Designing a minibinder against a Ferrovibrio protein

The target is the gamma-butyrobetaine hydroxylase-like domain-containing protein from Ferrovibrio sp.

Target sequence: MLLAMAAAAVQPDFSGADAPDEIILGDDGRRLELRFPDDAGLAVDADTLRAACRCAWCTKAKVEGAFPGGFSGLRITQIRPIGTYAVNLHFSDGHDRGVFPWSYLRQIAAPGG

Starting binder: GAEAIIEFAKEAEPFDVLLTLIHVFGKGEEDVVREVLRYAPEEFFEGVNELLKYPQIFSKAEMYYARRIREILEEILN

Structure prediction before any mutation:
């Protein structure tokens, strides 16, 4: 049994969890645009964000095989910050439970993500 | 801070709160996580235990922090 160094070597990393400098709704709410202090910018379509929603209801639907196969033509209608950690997003289909931590938003927008 | 998460928790399901805390913890803010958990109702602890029975809903990294959160709750409640 080695010291805490071995445990730290396997500890997961949520780098990129800091809040962005700017949050912009583009394309009439169809796109979320974020700018971060490290000059990393990203943009994600509302349809993609809705599909990636991990609220309790969406997670249950995905586990049960009842989650829709896709979304089309959605807009983000409201952005509600949860401190400096996440945003709650409201969508034009009436879904208002989506919670998106900043590191998760980066994962959604990342290539291969 | 912790205050924003505690306020959010008043209208959120246990899973929504847990995911938020996982990302706060993963960001390195264990002190904020612990502060939020000091105010957690026993029902939240019960919810975390139930959710951990379904590992498919978590990534590997998320599962690590979810287990750490459960350990902290055990510490606080006992």
């Amino acid at each position: 049994m080695l010291l805490a160094m071995a445990a730290a070597a396997v500890q997961p990393d949520f780098s990129g969890a800091d809040a962005p400098d700017e949050i912009i709704l583009g394309d009439d709410g169809r796109r979320l645009e974020l700018r971060f202090p490290d000059d990393a910018g990203l943009a994600v379509d509302a349809d993609t964000l809705r599909a990636a929603c991990r609220c309790a209801w969406c997670t249950k639907a995905k586990v049960e095989g009842a989650f829709p196969g896709g979304f089309s033509g959605l807009r983000i209608t409201q952005i509600r910050p949860i401190g400096t950690y996440a945003v709650n997003l409201h969508f034009s289909d009436g879904h208002d439970r989506g919670v998106f931590p900043w590191s998760y938003l980066r994962q959604i927008a990342a290539p291969g993500g | 801070g912790a205050e924003a998460i505690i306020e959010f928790a008043k209208e959120a399901e246990p899973f929504d709160v847990l995911l938020t805390l996982i990302h706060v913890f993963g960001k390195g803010e264990e002190d904020v996580v612990r502060e939020v958990l000091r105010y957690a109702p026993e029902e939240f602890f019960e919810g975390v235990n139930e959710l951990l029975k379904y590992p498919q809903i978590f990534s590997k990294a998320e599962m690590y922090y979810a287990r750490r959160i459960r350990e902290i709750l055990e510490e606080i409640l006992n």

Every structure and outcome here is a computer prediction, with nothing measured in a laboratory.

1. What do T20I, H23S and Y65I do together? Binder Thr20 grazes target Val99, binder His23 meets target Phe14, Pro101 and Ser103, and binder Tyr65 engages target Gln11, Pro12 and Phe14. Prediction: They strongly stabilize the complex, and this becomes the parent sequence. The new Ile20 rests against target Ile82 and Val99, while Ser23 and Ile65 give up their predecessors' hydrogen bonds. Covering that nonpolar patch may outweigh the losses, though no change is isolated.

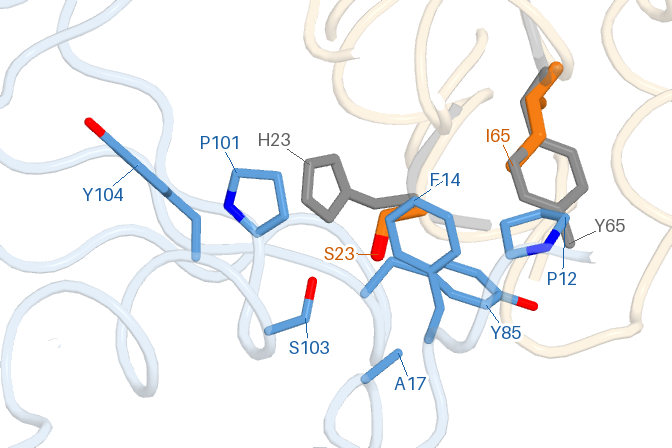
H23S and Y65I near target Pro12, Phe14 and Pro101, with old side chains gray, new ones orange and target residues blue. Dashes in these pictures mark polar contacts in a single prediction; the discussion ignores those that don't recur across predictions.

2. Binder Gly1 grazes target Tyr85, binder Ile5 leans on it, and binder Lys27 forms a salt bridge with target Asp18. What follows from G1A, I5E and K27R? Prediction: The complex is destabilized. Binder Arg27 trades the salt bridge for hydrogen bonds to target Ala17 and Thr84. Binder Glu5 puts a charge against the tyrosine ring, probably a poor substitute for isoleucine.

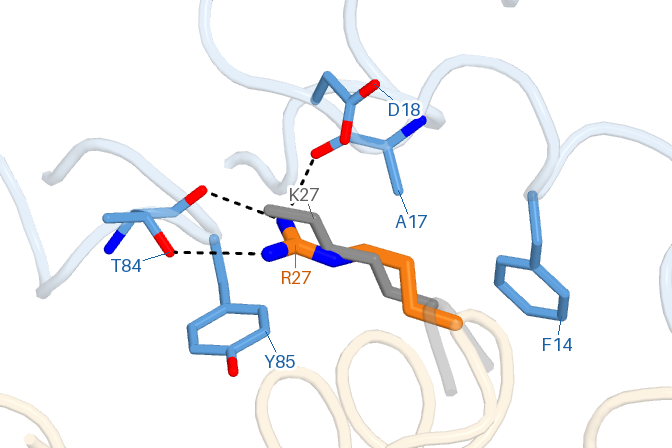
K27R beside target Ala17, Asp18 and Thr84.

3. How do I22N, S23R and E29R fare, when the old residues touch target Phe14, Pro101 and Tyr85, respectively? Prediction: They greatly destabilize the complex. The binder shifts, and although its Arg23 hydrogen-bonds to target Ser103, its Asn22 and Arg29 disengage. Losing these contacts with aromatic residues may be the cost.

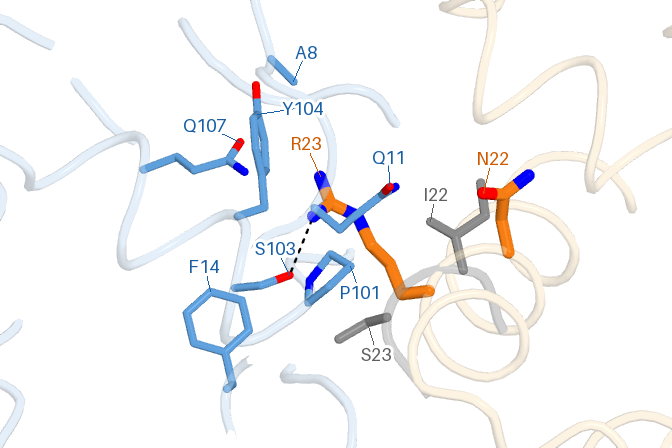
S23R and I22N near target Phe14, Pro101 and Ser103.

4. Binder Asp16 pairs with target Arg97 and hydrogen-bonds to the target's Ala56 backbone, while binder Gly1 and Phe58 make only faint contact. What about G1V, D16I and F58V? Prediction: Stability falls sharply. The binder moves, and its Ile16 meets target Cys55 and Val99 but cannot supply aspartate's polar bonds, a likely cause.

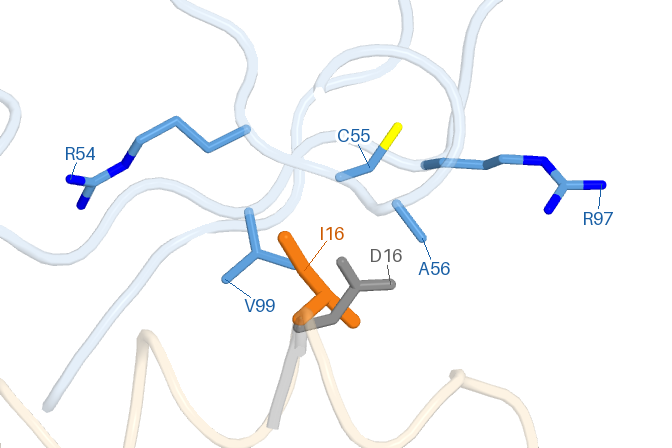
D16I among target Cys55, Ala56 and Arg97.

5. Binder Val24 touches target Tyr85, binder Glu29 hydrogen-bonds to it, and binder Glu62 pairs with target Arg54. What happens with V24I, E29L and E62I? Prediction: This step severely destabilizes the complex. No reliable binding arrangement emerges, so blaming the lost carboxylates is only a guess.

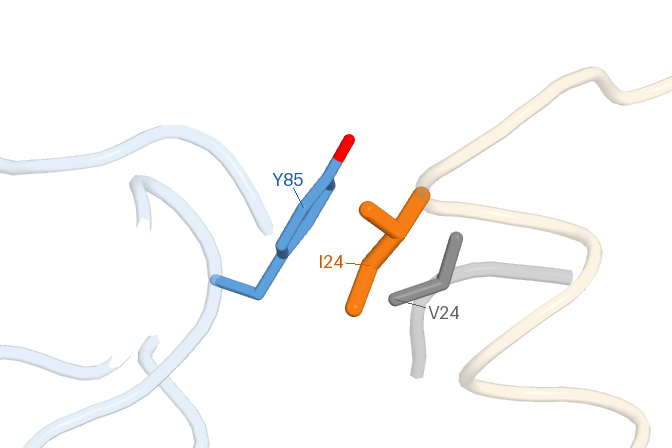
V24I beside target Tyr85, with the variant overlaid on the parent's pose.

6. What comes of F8W, E62D and Y64H, where the phenylalanine covers target Ile82 and Val99, the glutamate pairs with target Arg54, and the tyrosine touches target Pro12? Prediction: The complex is much less stable. Binder Trp8 adds target Asn88 and the salt bridge survives, but binder Ile57 loses its backbone hydrogen bond to target Arg54. The binder's fifth helix also releases target Pro12, suggesting a poorer fit there.

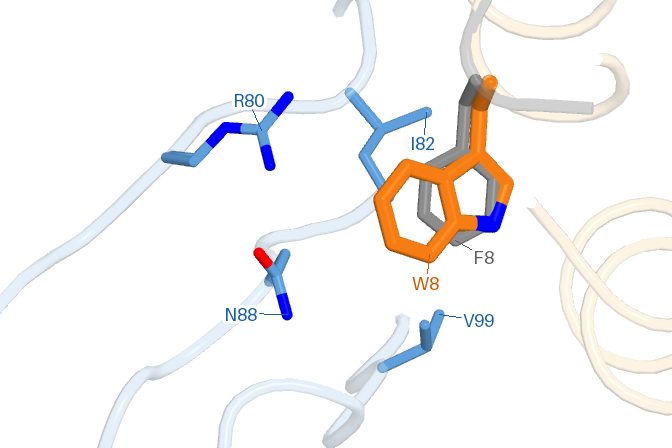
F8W near target Ile82, Asn88 and Val99.

7. Binder Ala4 skims target Ile82 and Gly83, binder Ala12 has no lasting contact, and binder Val32 meets target Tyr85. How about A4W, A12Q and V32F? Prediction: Strong destabilization follows. Binder Trp4 reaches target Tyr85, but binder Ile5 loses it and Phe32 only brushes it, so the added bulk may displace existing packing.

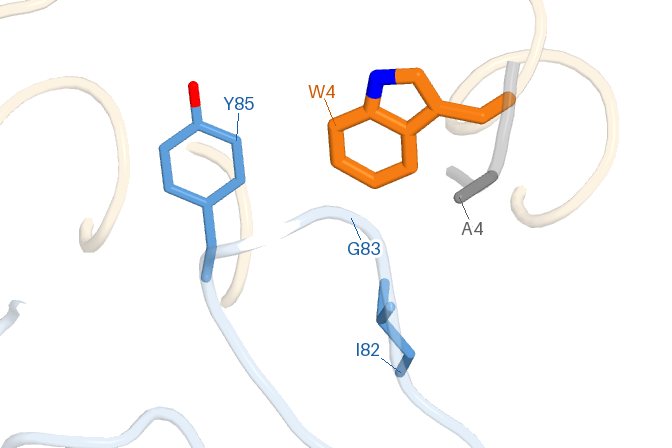
A4W beside target Ile82, Gly83 and Tyr85.

8. What if K27R accompanies F15D and I20M? Binder Phe15 lies against target Ala56 and Thr59, and binder Ile20 against target Ile82 and Val99. Prediction: The changes heavily destabilize the complex. Binder Met20 spreads to target Tyr85 and Ala86, but binder Asp15 loses target Thr59. A short, charged side chain probably suits that surface poorly.

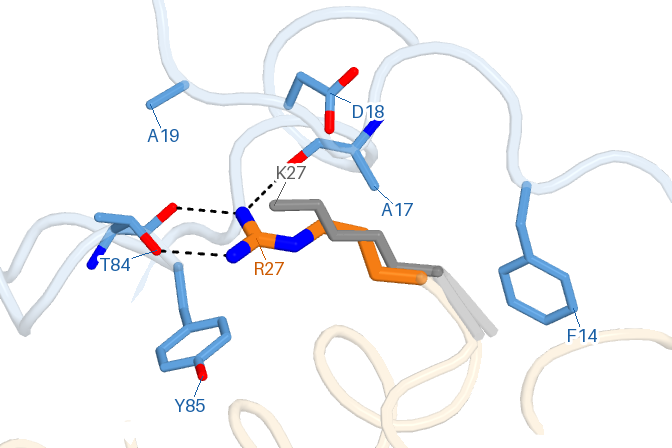
K27R near target Asp18, Thr84 and Tyr85.

9. What do A4Y, I5T and F15I do to a binder whose Ala4, Ile5 and Phe15 face target Gly83, Tyr85 and Thr59, respectively? Prediction: They destabilize the complex. Binder Tyr4 makes firmer contact, but Thr5 leaves target Tyr85, Ile15 leaves target Thr59, and binder Asp16 loses its hydrogen bond. The smaller residues may cover too little.

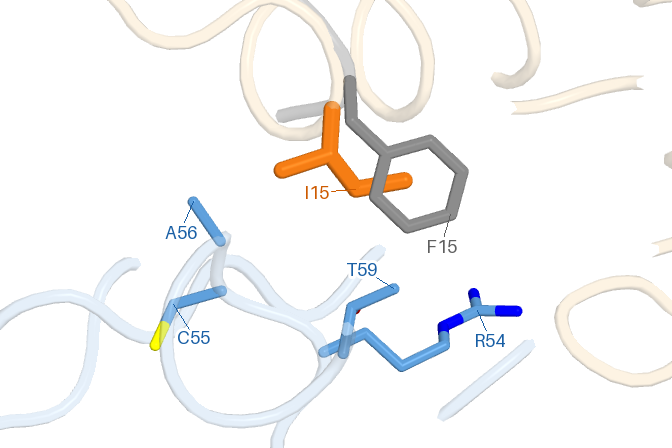
F15I beside target Cys55, Ala56 and Thr59.

10. Binder Ala4 skims target Gly83, binder Ser23 touches target Pro101, and binder Ile65 covers target Pro12 and Phe14. Where do A4Q, S23Y and I65G lead? Prediction: The complex loses stability. Binder Tyr23 adds target Tyr85 and Ser103, but Gly65 holds no target contact, and glycine may also loosen its helix.

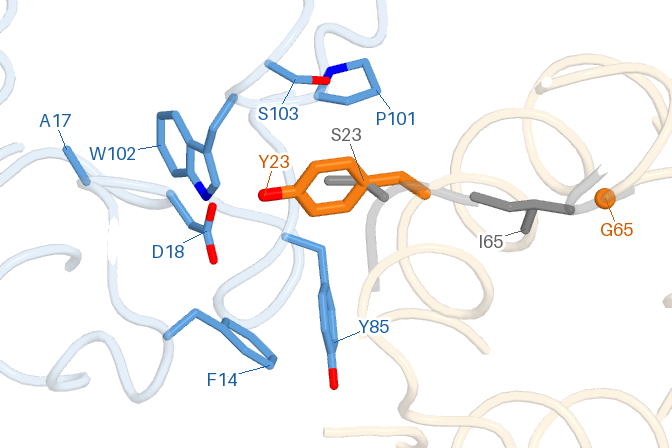
S23Y and I65G with target Phe14, Tyr85 and Pro101.

11. How does the binder respond to G1M, A4W and E29H, given that its Gly1 and Ala4 make light contact and its Glu29 hydrogen-bonds to target Tyr85? Prediction: The complex is greatly destabilized. Binder Met1 and Trp4 press on that tyrosine, while the hydrogen bond and binder Val32's contact disappear. Crowding is again plausible.

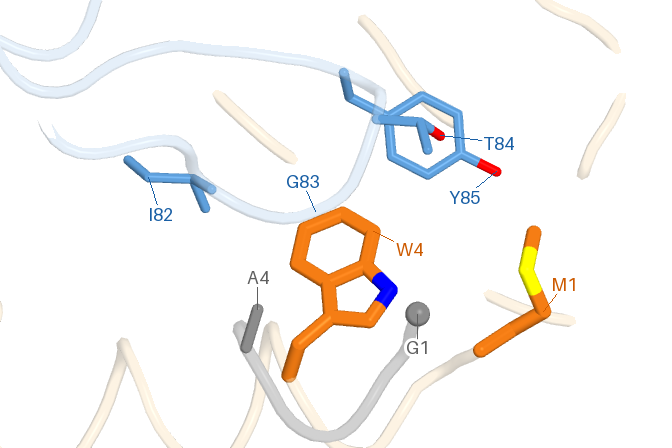
A4W and G1M near target Ile82 and Tyr85.

12. Binder Glu11 bonds through its backbone to target Arg97, while binder Phe15 and Ile20 cover the patches around target Ala56 and Ile82. What of E11D, F15W and I20L? Prediction: Stability is about unchanged, and the parent sequence stays. The backbone bond persists, and binder Trp15 hydrogen-bonds to the target's Arg54 backbone, perhaps offsetting looser contact from binder Leu20 and a lost salt bridge to target Asp18.

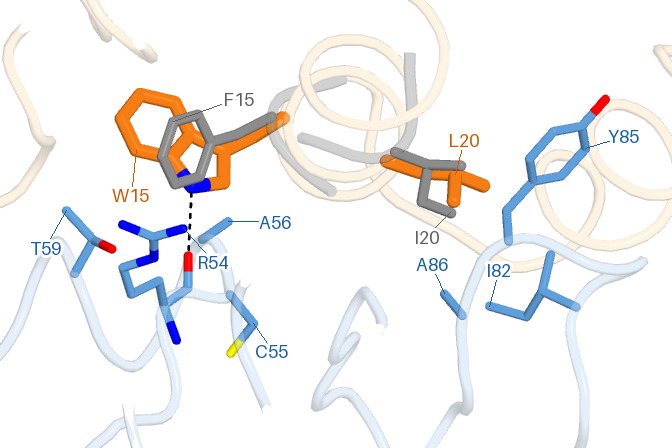
F15W and I20L with target Arg54, Ala56 and Ile82.

13. What results from V24L, V32I and A61E, when both valines touch target Tyr85 and the alanine touches target Pro12? Prediction: This step destabilizes the complex. Binder Leu24 and Ile32 keep the tyrosine contact, but binder Glu29 loses its hydrogen bond. Binder Glu61 only skims target Pro12 and Phe14, whose nonpolar surfaces probably disfavor its charge.

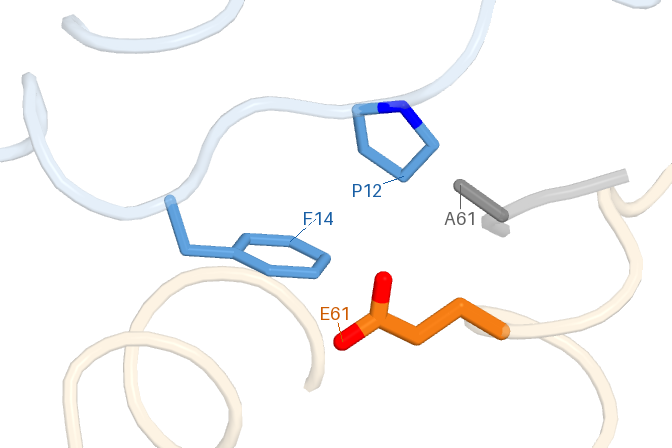
A61E beside target Pro12 and Phe14.

14. Binder Phe15, Lys27 and Glu29 engage target Thr59, Asp18 and Tyr85, respectively. What do F15L, K27R and E29D bring? Prediction: The complex is about as stable as before, so the parent sequence is kept. Binder Leu15 preserves the packing, and Arg27 reaches target Tyr85, possibly compensating as binder Asp29 disengages. This suggests that K27R alone does not explain steps 2 and 8.

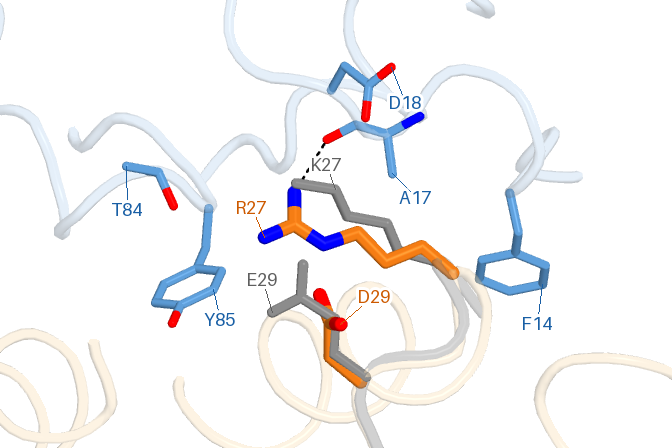
K27R and E29D near target Ala17, Asp18 and Tyr85.

15. What happens under E11Q, D16Y and L19Y, where binder Glu11 and Asp16 bond to target Arg97 and binder Leu19 rests on target Arg54? Prediction: Stability drops steeply. The binder cannot be placed with confidence, so contacts offer no explanation, though removing its Asp16 echoes step 4.

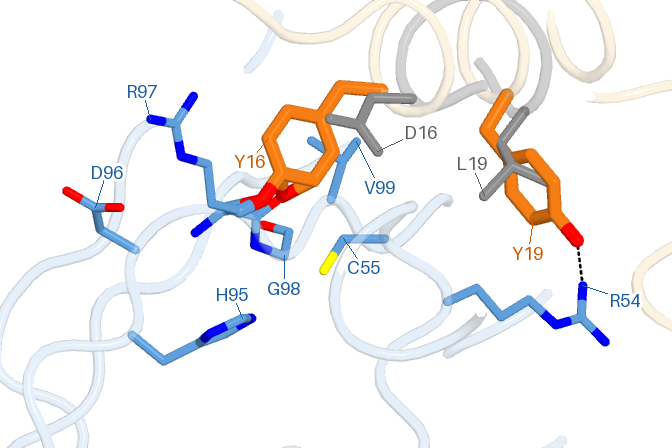
D16Y and L19Y with target Arg54, Cys55 and Arg97.

16. Binder Phe25 has no lasting target contact, binder Val32 meets target Tyr85, and binder Ile65 covers target Pro12 and Phe14. How do F25Y, V32I and I65Y fare? Prediction: They strongly stabilize the complex and are carried into the parent sequence. The restored Tyr65 lies against target Phe14, while binder Ile32 only grazes the target and Tyr25 has no stable contact. Elsewhere, binder Phe8 gains target Asn88, and binder Tyr54 gains target Thr59 and Val63. The changed residues' own contacts do not explain the gain, which may be indirect.

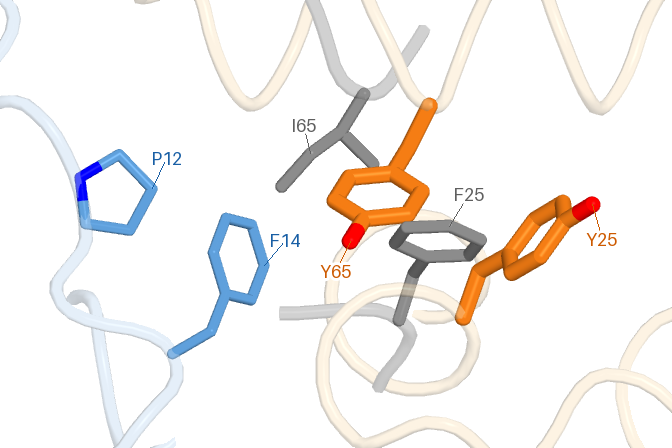
I65Y and F25Y with target Pro12 and Phe14.

17. What do S23K, Y54S and S59F do, when binder Ser23 touches target Pro101, binder Tyr54 covers target Thr59 and Val63, and binder Ser59 grazes target Gln11? Prediction: The complex is severely destabilized. Binder Lys23 adds target Ser103, and binder Phe59 reaches target Pro12, Arg54 and Tyr104. Binder Ser54 loses the tyrosine's contacts, which may matter more.

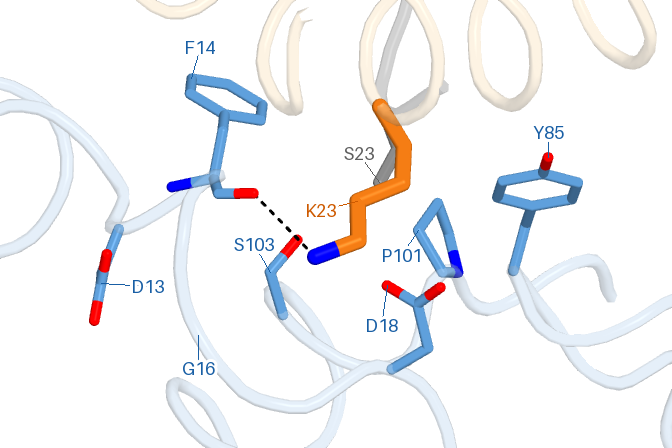
S23K near target Pro101 and Ser103.

The best design comes from step 16. It carries T20I, H23S, F25Y and V32I, which together are predicted to stabilize the complex greatly relative to the start, with a confidently modelled interface.

Final binder: GAEAIIEFAKEAEPFDVLLILISVYGKGEEDIVREVLRYAPEEFFEGVNELLKYPQIFSKAEMYYARRIREILEEILN

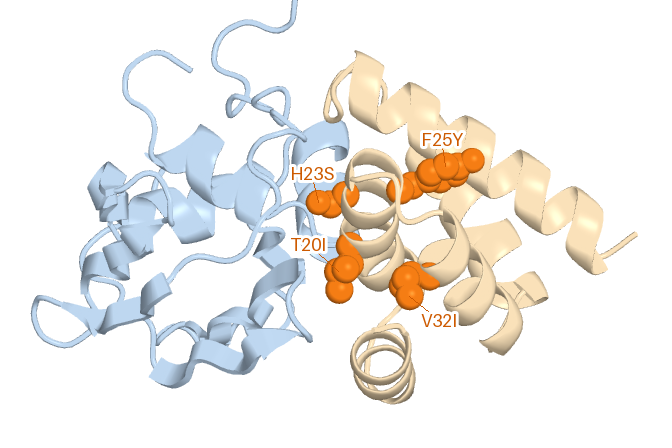
The final complex, with the target pale blue, the binder pale orange and side chains that differ from the start as orange spheres.

The predictions favor nonpolar cover from binder Phe8 and Ile20 over target Ile82 and Val99, binder Ile5 and Val24 on target Tyr85, and binder Ile22 and Tyr65 on target Phe14. Around target Ala56, Thr59 and Val63, they favor binder Tyr54, Ile57 and a sizeable hydrophobic residue at position 15. The preferred polar partners are binder Asp16 for the target's Ala56 backbone and binder Glu62 for target Arg54, while the bonds from binder Lys27 and Glu29 appear more negotiable.

Since every change comes in a group, the warnings are tentative. The predictions disfavor binders with negative charge at positions 5, 15 or 61, larger residues at 4 or 23, a hydrophobic replacement for Asp16, or small residues that surrender packing at 22, 54 or 65.